# Side-chain replacements in a minibinder against L-threonylcarbamoyladenylate synthase

The target was L-threonylcarbamoyladenylate synthase from the Parcubacteria group, possibly a single domain of it.

Target sequence: MEILSVNLKNPERQVIQEAWRVLRLGGTVVLPTDTVYSLAANAFLESAVRHVFNIKKRPSSRALPLMVRDLDMALRVVYANDKISRIMETVWPGQVSLVLEKRIVVPSAVTGGGNTVALRIPDCFLCWALMSELDFPVVLTSANLSGEEPFVSGQAAYNFFIHDYPRPDLILDVGRLEASKPSTVLDLTTSKPKILRVGPVTPEELLKLTEI

Starting 76-residue binder: MTNEELLEEILEAIEAVSAVVNALADETIRITRETGDLAKGQEAYEKHRELKAVKQALFRAENRTKRRIAEERRRR

Structure prediction before any mutation:
Amino acid sequence: MEILSVNLKNPERQVIQEAWRVLRLGGTVVLPTDTVYSLAANAFLESAVRHVFNIKKRPSSRALPLMVRDLDMALRVVYANDKISRIMETVWPGQVSLVLEKRIVVPSAVTGGGNTVALRIPDCFLCWALMSELDFPVVLTSANLSGEEPFVSGQAAYNFFIHDYPRPDLILDVGRLEASKPSTVLDLTTSKPKILRVGPVTPEELLKLTEI
Amino acid sequence: MTNEELLEEILEAIEAVSAVVNALADETIRITRETGDLAKGQEAYEKHRELKAVKQALFRAENRTKRRIAEERRRR
């Protein structure tokens, strides 16, 4: 397990290149985001997805969320009508995850055999830079163990995982993130949209933006 | 000219501007992807964030205009 310091707003090219290499080879990366330190892996590689479940001690039946590069990639992994596509354009990049019906290309390992997946485009230049050279969706879930508090820094994540097994392959550390919550989650798979989790975007703000 | 006709012209203008803004936002993604220079990528990313705010304003204006057109049609 390696830890690298990175500048969140002006990330070093060599650090981004190492993250690309690790993800392409099926490894796992902890990185800062616009919400919390998160664990990333190539969503199309079943072994990488299983590694994420094992690191988090997460039941394999619980779906993992995806980071996508852009709306084109989003539409390749989920079904969306015109109204949903406009919601994507309104909330992304941003701190809102949308739950939608997955396309067959999304491995069942990601969703625990379910038919729905959460996805977003984070509002974070580091995430944008990372995704710029990737042609696959990335699992992007909070880096902490299931049910526990987010790590305050990449160093805190390192100090925890160095005594655990399995562990992430690479940690990108920007130091302490400003206090935040995981993303707000909006379920669009039912006849009436439902907010499954309240994060940085309030329910009132979300409803005004999406007009649901 | 009726209120409905005026509102339809306003809606058409909003939709035309939205198409231009969407094309500009797509270009910021392309620049970020094609550049080997992270400073230029950061500039494109910041432009994309600015365009997102404009897209949100246009989306609200479009929906408000559509509601007003529907109201005018019901009053006939």

The target site spanned a helical surface around Phe125 and Trp128, loops carrying Pro11, Pro93 and Asp123, and the C-terminal stretch from Glu205 to Glu211. Two binder helices lay against it. All structures and outcomes were computed, and none was tested experimentally. Every replacement was made in the binder, on the best design so far, called the template.

## Mutant 1

Arginine 33 went to glutamine and phenylalanine 59 to leucine. Arg33 had sat near the target's like-charged Arg69, and Phe59 against its Arg86. The predicted affinity trailed the template's by far. No reliable pose emerged, so neither replacement could be singled out.

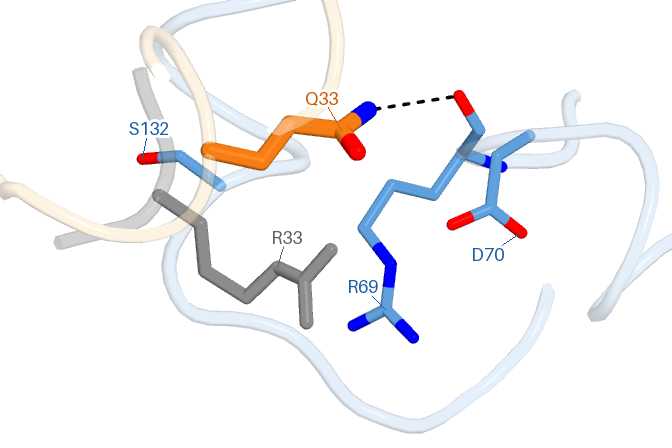
Arginine 33 to glutamine near target Arg69, Asp70 and Ser132, with the old side chain gray, the new one orange and target residues blue. Only one of the repeated predictions is pictured each time, with dashes for its possible hydrogen bonds; the text counts only contacts that most of the models share.

## Mutant 2

Arginine 33 went to alanine, tyrosine 45 to methionine and arginine 49 to asparagine. On the target, Arg33 had neighbored Arg69, Tyr45 had hydrogen-bonded to Asp123 and Cys124 while touching Phe125 and Trp128, and Arg49 had salt-bridged Asp123. Afterward, modelled binding was much weaker. The placement was uncertain, perhaps because an aromatic ring and a charge pair vanished together.

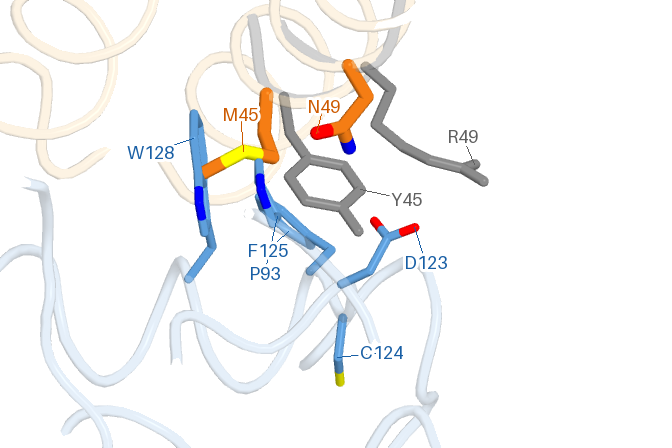
Tyrosine 45 to methionine and arginine 49 to asparagine, overlaid on the earlier pose near target Asp123, Phe125 and Trp128.

## Mutant 3

Histidine 48, resting on target Pro93 and Trp128, went to tyrosine. The predicted effect on binding was favorable, and this became the template. Tyr48 touched only Pro93, but binder Thr28 reached target Trp128, and binder Leu38 reached target Pro11 and Phe125. The benefit may have come from this resettling.

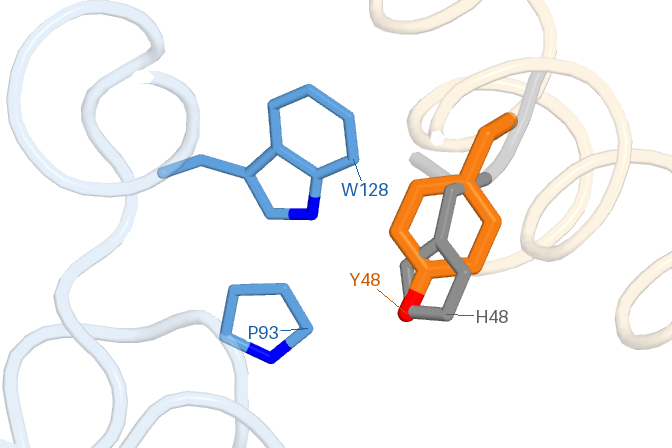
Histidine 48 to tyrosine beside target Pro93 and Trp128.

## Mutant 4

Isoleucine 29 went to aspartate, threonine 32 to alanine and leucine 38 to valine. The first two had touched target Trp128, and Leu38 target Pro11, Arg13 and Phe125. Computed affinity fell far below the template's. No convincing complex formed; shorter side chains and a new charge probably suited this hydrophobic surface poorly.

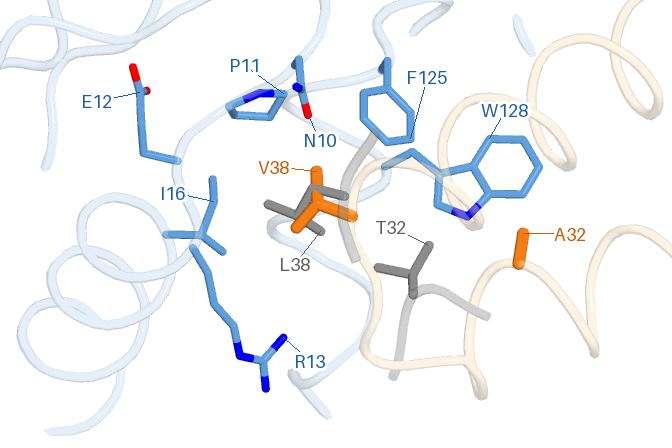
Leucine 38 to valine and threonine 32 to alanine near target Pro11, Arg13, Phe125 and Trp128.

## Mutant 5

Isoleucine 29, against target Trp128, went to leucine, and leucine 38, against target Pro11, Arg13 and Phe125, to valine. Following these replacements, the binder was predicted to bind much more weakly. Its pose was unresolved. Valine's shorter reach, shared with mutant 4, was a suspect but was never isolated.

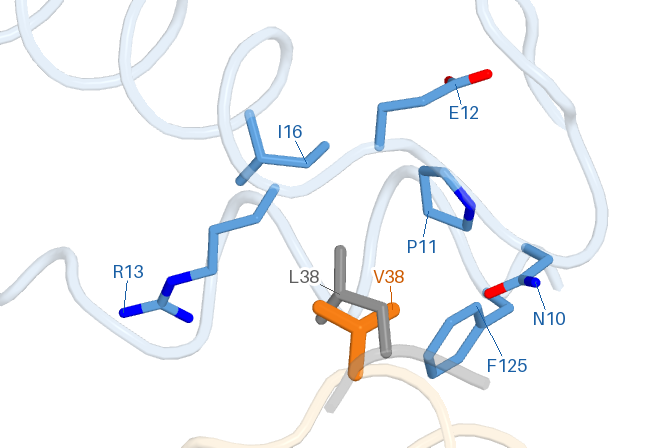
Leucine 38 to valine near target Pro11, Arg13 and Phe125.

## Mutant 6

Isoleucine 29 went to phenylalanine, glycine 41 to alanine and arginine 60 to lysine. On the target, Ile29 had touched Trp128, Gly41 had grazed Phe125, and Arg60 had lain along Lys208 and Leu209. The computed effect was favorable, and all three were kept. Phe29 spread over target Arg69, Trp128 and Ser132, Ala41 met Phe125, and Lys60 added a salt bridge to Glu205. Fuller packing and charge pairing could both have contributed.

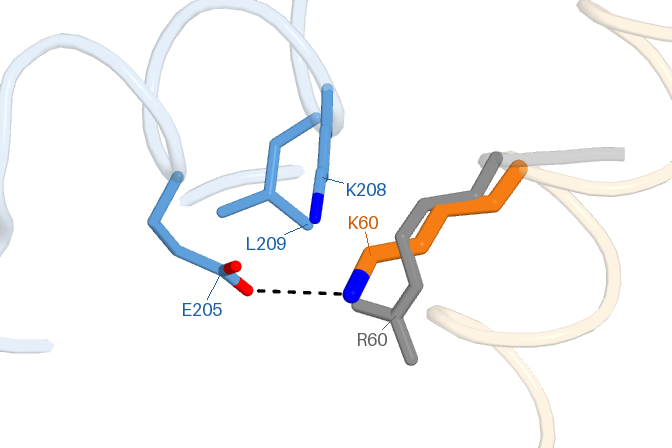
Arginine 60 to lysine beside target Glu205, Lys208 and Leu209.

## Mutant 7

Threonine 32, on target Ala129 and Ser132, went to leucine, and leucine 38, on target Pro11, Arg13 and Phe125, to alanine. Predicted affinity lagged far behind the template's. No dependable pose was found. Shortening residue 38 had again accompanied a large loss, though Leu32 may also have fitted badly.

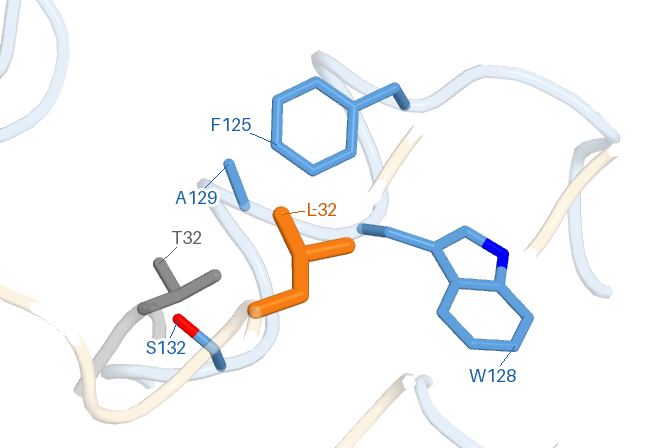
Threonine 32 to leucine, overlaid on the earlier pose near target Phe125, Trp128, Ala129 and Ser132.

## Mutant 8

Alanine 41, against target Phe125, went to valine, and arginine 49, salt-bridged to target Asp123, to methionine. This binder was expected to bind far more weakly. Val41 still touched Phe125, but Met49 lay on target Pro93 and binder Phe29 left target Trp128. The missing salt bridge or crowding by valine could have been responsible.

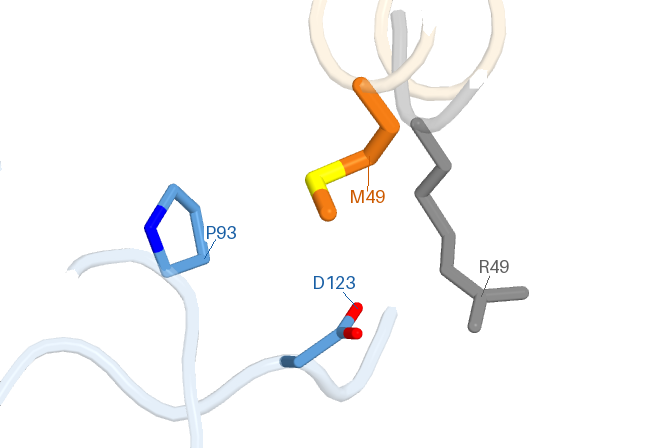
Arginine 49 to methionine near target Pro93 and Asp123.

## Mutant 9

Alanine 39, which grazed target Asn10, went to proline. Lysine 60, paired with target Glu205, went to histidine. The modelled effect was strongly unfavorable. Pro39 still only skimmed Asn10, while His60 traded the salt bridge for a hydrogen bond to the target's Lys208 backbone. The lost charge may have mattered, as may proline's constraint on the helix.

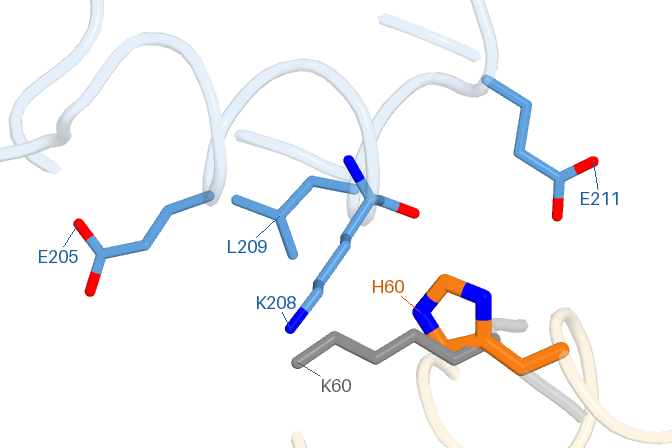
Lysine 60 to histidine near target Glu205, Lys208 and Leu209.

## Mutant 10

Tyrosine 45 went to leucine and tyrosine 48 to histidine. Tyr45 had hydrogen-bonded to target Asp123 and Cys124 and rested on Phe125 and Trp128; Tyr48 had come to touch target Pro93 and Trp128. Predicted affinity dropped far below the template's, with no trustworthy pose. Since the starting binder had accommodated His48, losing the ring at 45 seemed the likelier cause.

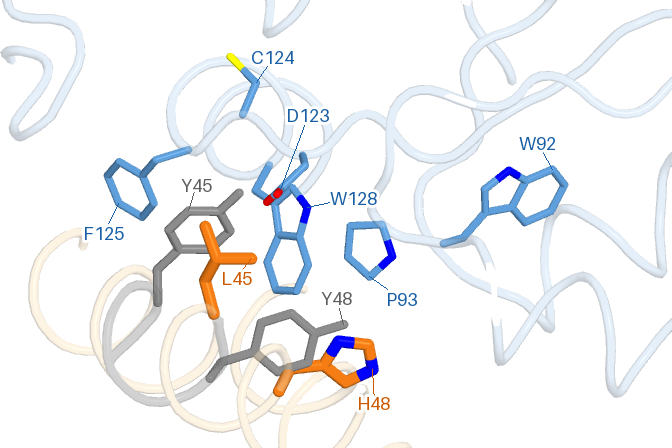
Tyrosine 45 to leucine and tyrosine 48 to histidine near target Pro93, Asp123, Phe125 and Trp128.

## Mutant 11

Threonine 32, on target Ala129 and Ser132, went to isoleucine, and tyrosine 45, hydrogen-bonded to target Asp123 and Cys124, to phenylalanine. With these replacements, modelled binding was stronger, and both were carried forward. Ile32 added packing on target Phe125 and a backbone hydrogen bond to Arg13. Phe45 lost the hydrogen bonds but stayed against target Cys124, Phe125 and Trp128, suggesting that the ring mattered more than the hydroxyl.

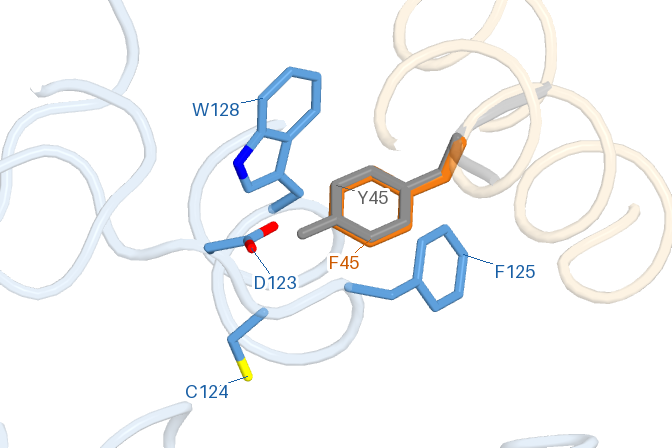
Tyrosine 45 to phenylalanine beside target Asp123, Cys124, Phe125 and Trp128.

## Mutant 12

Threonine 28, on target Trp128, went to aspartate, and lysine 66, near the target's like-charged Arg86, to arginine. The predicted effect was markedly unfavorable. Neither new residue held a lasting contact, and binder Ala25 also left Trp128. A carboxylate was probably ill suited to that aromatic surface.

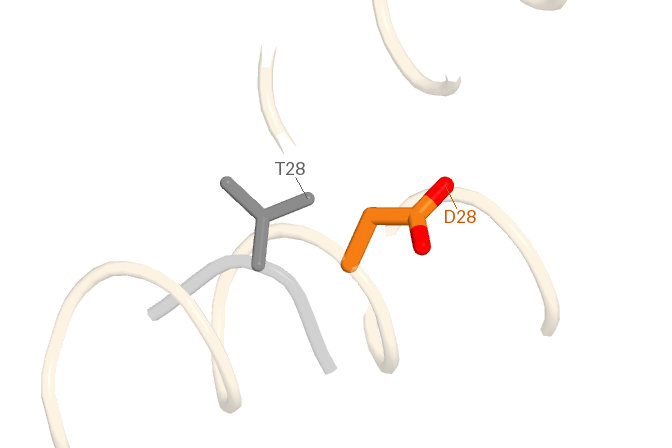
Threonine 28 to aspartate, with the old binder overlaid on the new pose and no target residue close enough to draw.

## Mutant 13

Alanine 25, on target Trp128, went to glycine, and lysine 55, salt-bridged to target Glu89, to alanine. Computed affinity roughly equaled that of the template, which was retained. Gly25 only brushed Trp128 and Ala55 made no stable contact, so both original interactions appeared dispensable.

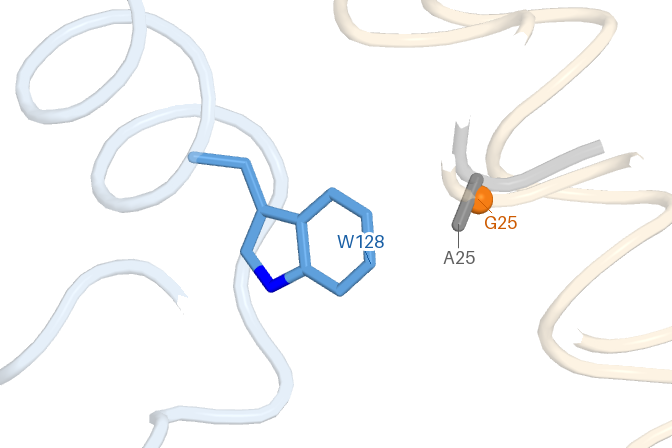
Alanine 25 to glycine beside target Trp128.

## Mutant 14

Tyrosine 48, on target Pro93 and Trp128, went to histidine. Asparagine 63, hydrogen-bonded to the target backbone at Lys208 and Leu209, went to methionine. The binder was then predicted to bind more strongly and became the template. His48 kept both contacts, Met63 lay along target Lys208 through Glu211, and binder Lys66 paired with Glu211. Methionine's long, flexible chain plausibly helped, though it was not tried alone.

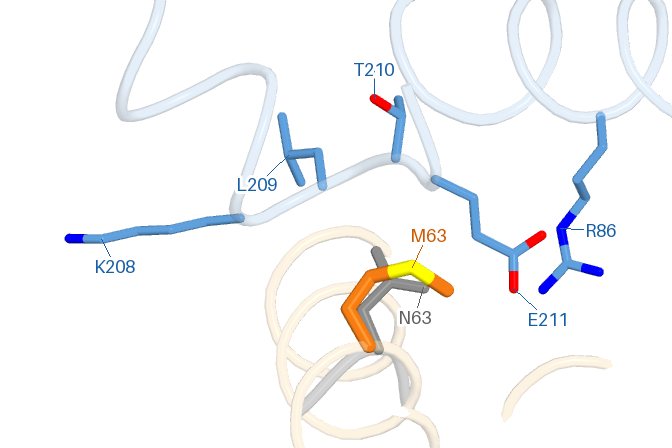
Asparagine 63 to methionine beside target Lys208, Leu209, Thr210 and Glu211.

## Mutant 15

Isoleucine 32 went to alanine, alanine 41 to glycine and methionine 63 to asparagine. On the target, Ile32 had covered Phe125, Ala129 and Ser132, Ala41 Phe125, and Met63 Lys208 through Glu211. The computed effect was sharply unfavorable. Ala32 touched Trp128 instead, while Gly41 and Asn63 scarcely reached the target. Stripping nonpolar surface from both ends of the interface probably explained the loss.

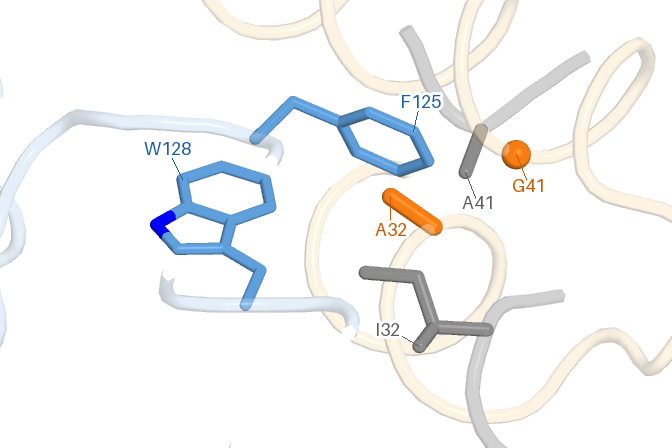
Isoleucine 32 to alanine and alanine 41 to glycine near target Phe125 and Trp128, with the old binder overlaid on the new pose.

## Mutant 16

Leucine 38, on target Pro11, Arg13 and Phe125, went to phenylalanine. Predicted affinity about matched the template's, and leucine stayed. Phe38 gave up Arg13 but reached target Ile16 and Ala129, apparently an even exchange.

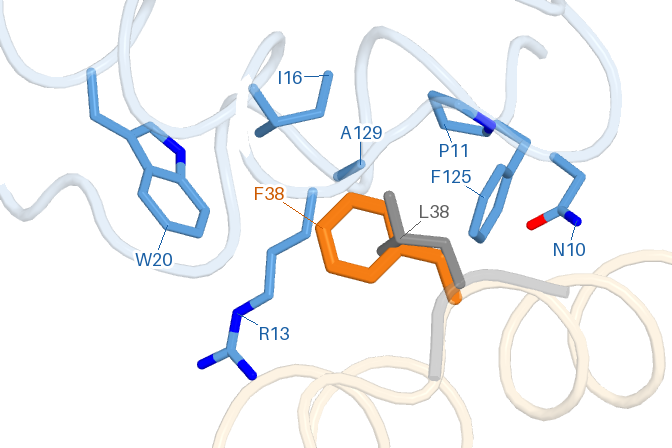
Leucine 38 to phenylalanine among target Pro11, Arg13, Ile16, Phe125 and Ala129.

## Mutant 17

Arginine 67, hydrogen-bonded to the target backbone at Leu207 and Thr210, went to alanine. Modelled binding remained about as strong, and the template stood. Ala67 had no persistent contact, suggesting that these peripheral bonds added little.

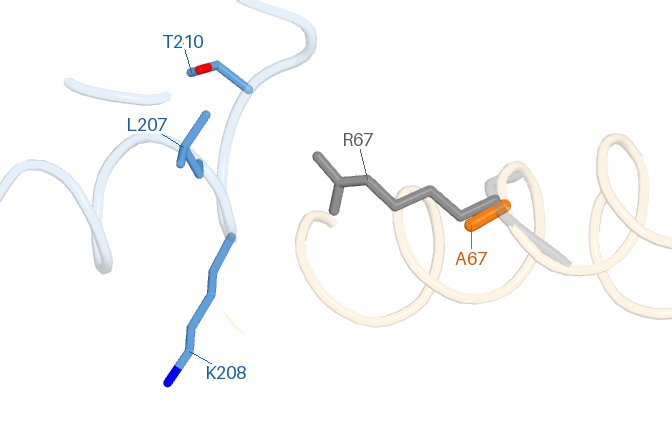
Arginine 67 to alanine near target Leu207, Lys208 and Thr210.

## What the predictions favored

Mutant 14 was best overall, with a confidently modelled interface and far better predicted binding than the start. It carried Phe29, Ile32, Ala41, Phe45, Lys60 and Met63, with position 48 back at histidine.

Final binder: MTNEELLEEILEAIEAVSAVVNALADETFRIIRETGDLAKAQEAFEKHRELKAVKQALFKAEMRTKRRIAEERRRR

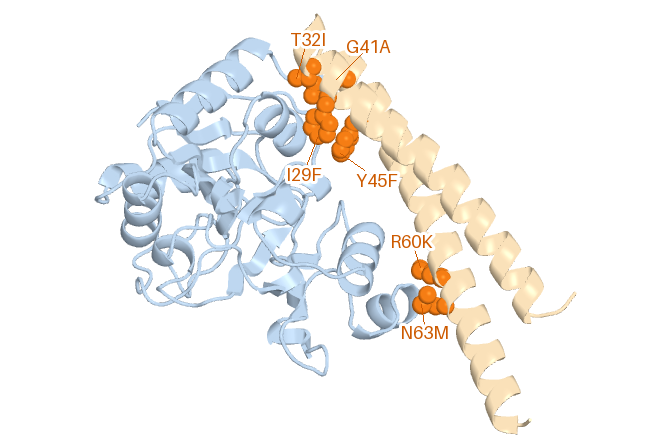
The final complex, with the target pale blue, the binder pale orange and side chains that differ from the start as orange spheres.

The predictions favored hydrophobic cover around target Phe125 and Trp128: phenylalanine at binder position 29, isoleucine at 32, leucine or phenylalanine at 38, alanine at 41 and an aromatic ring at 45. Histidine or tyrosine at 48 sat against target Pro93. Further along, they favored binder Arg49 opposite target Asp123, Lys60 opposite Glu205, and Met63 along the target's C-terminal stretch. Binder positions 25, 55 and 67 tolerated trimming.

Most replacements came in groups, so individual credit and blame remained inferences. With that caveat, the predictions argued against aspartate at binder positions 28 or 29, smaller side chains at 32 or 38, a nonaromatic residue at 45, and removal of the positive charge at 49 or 60.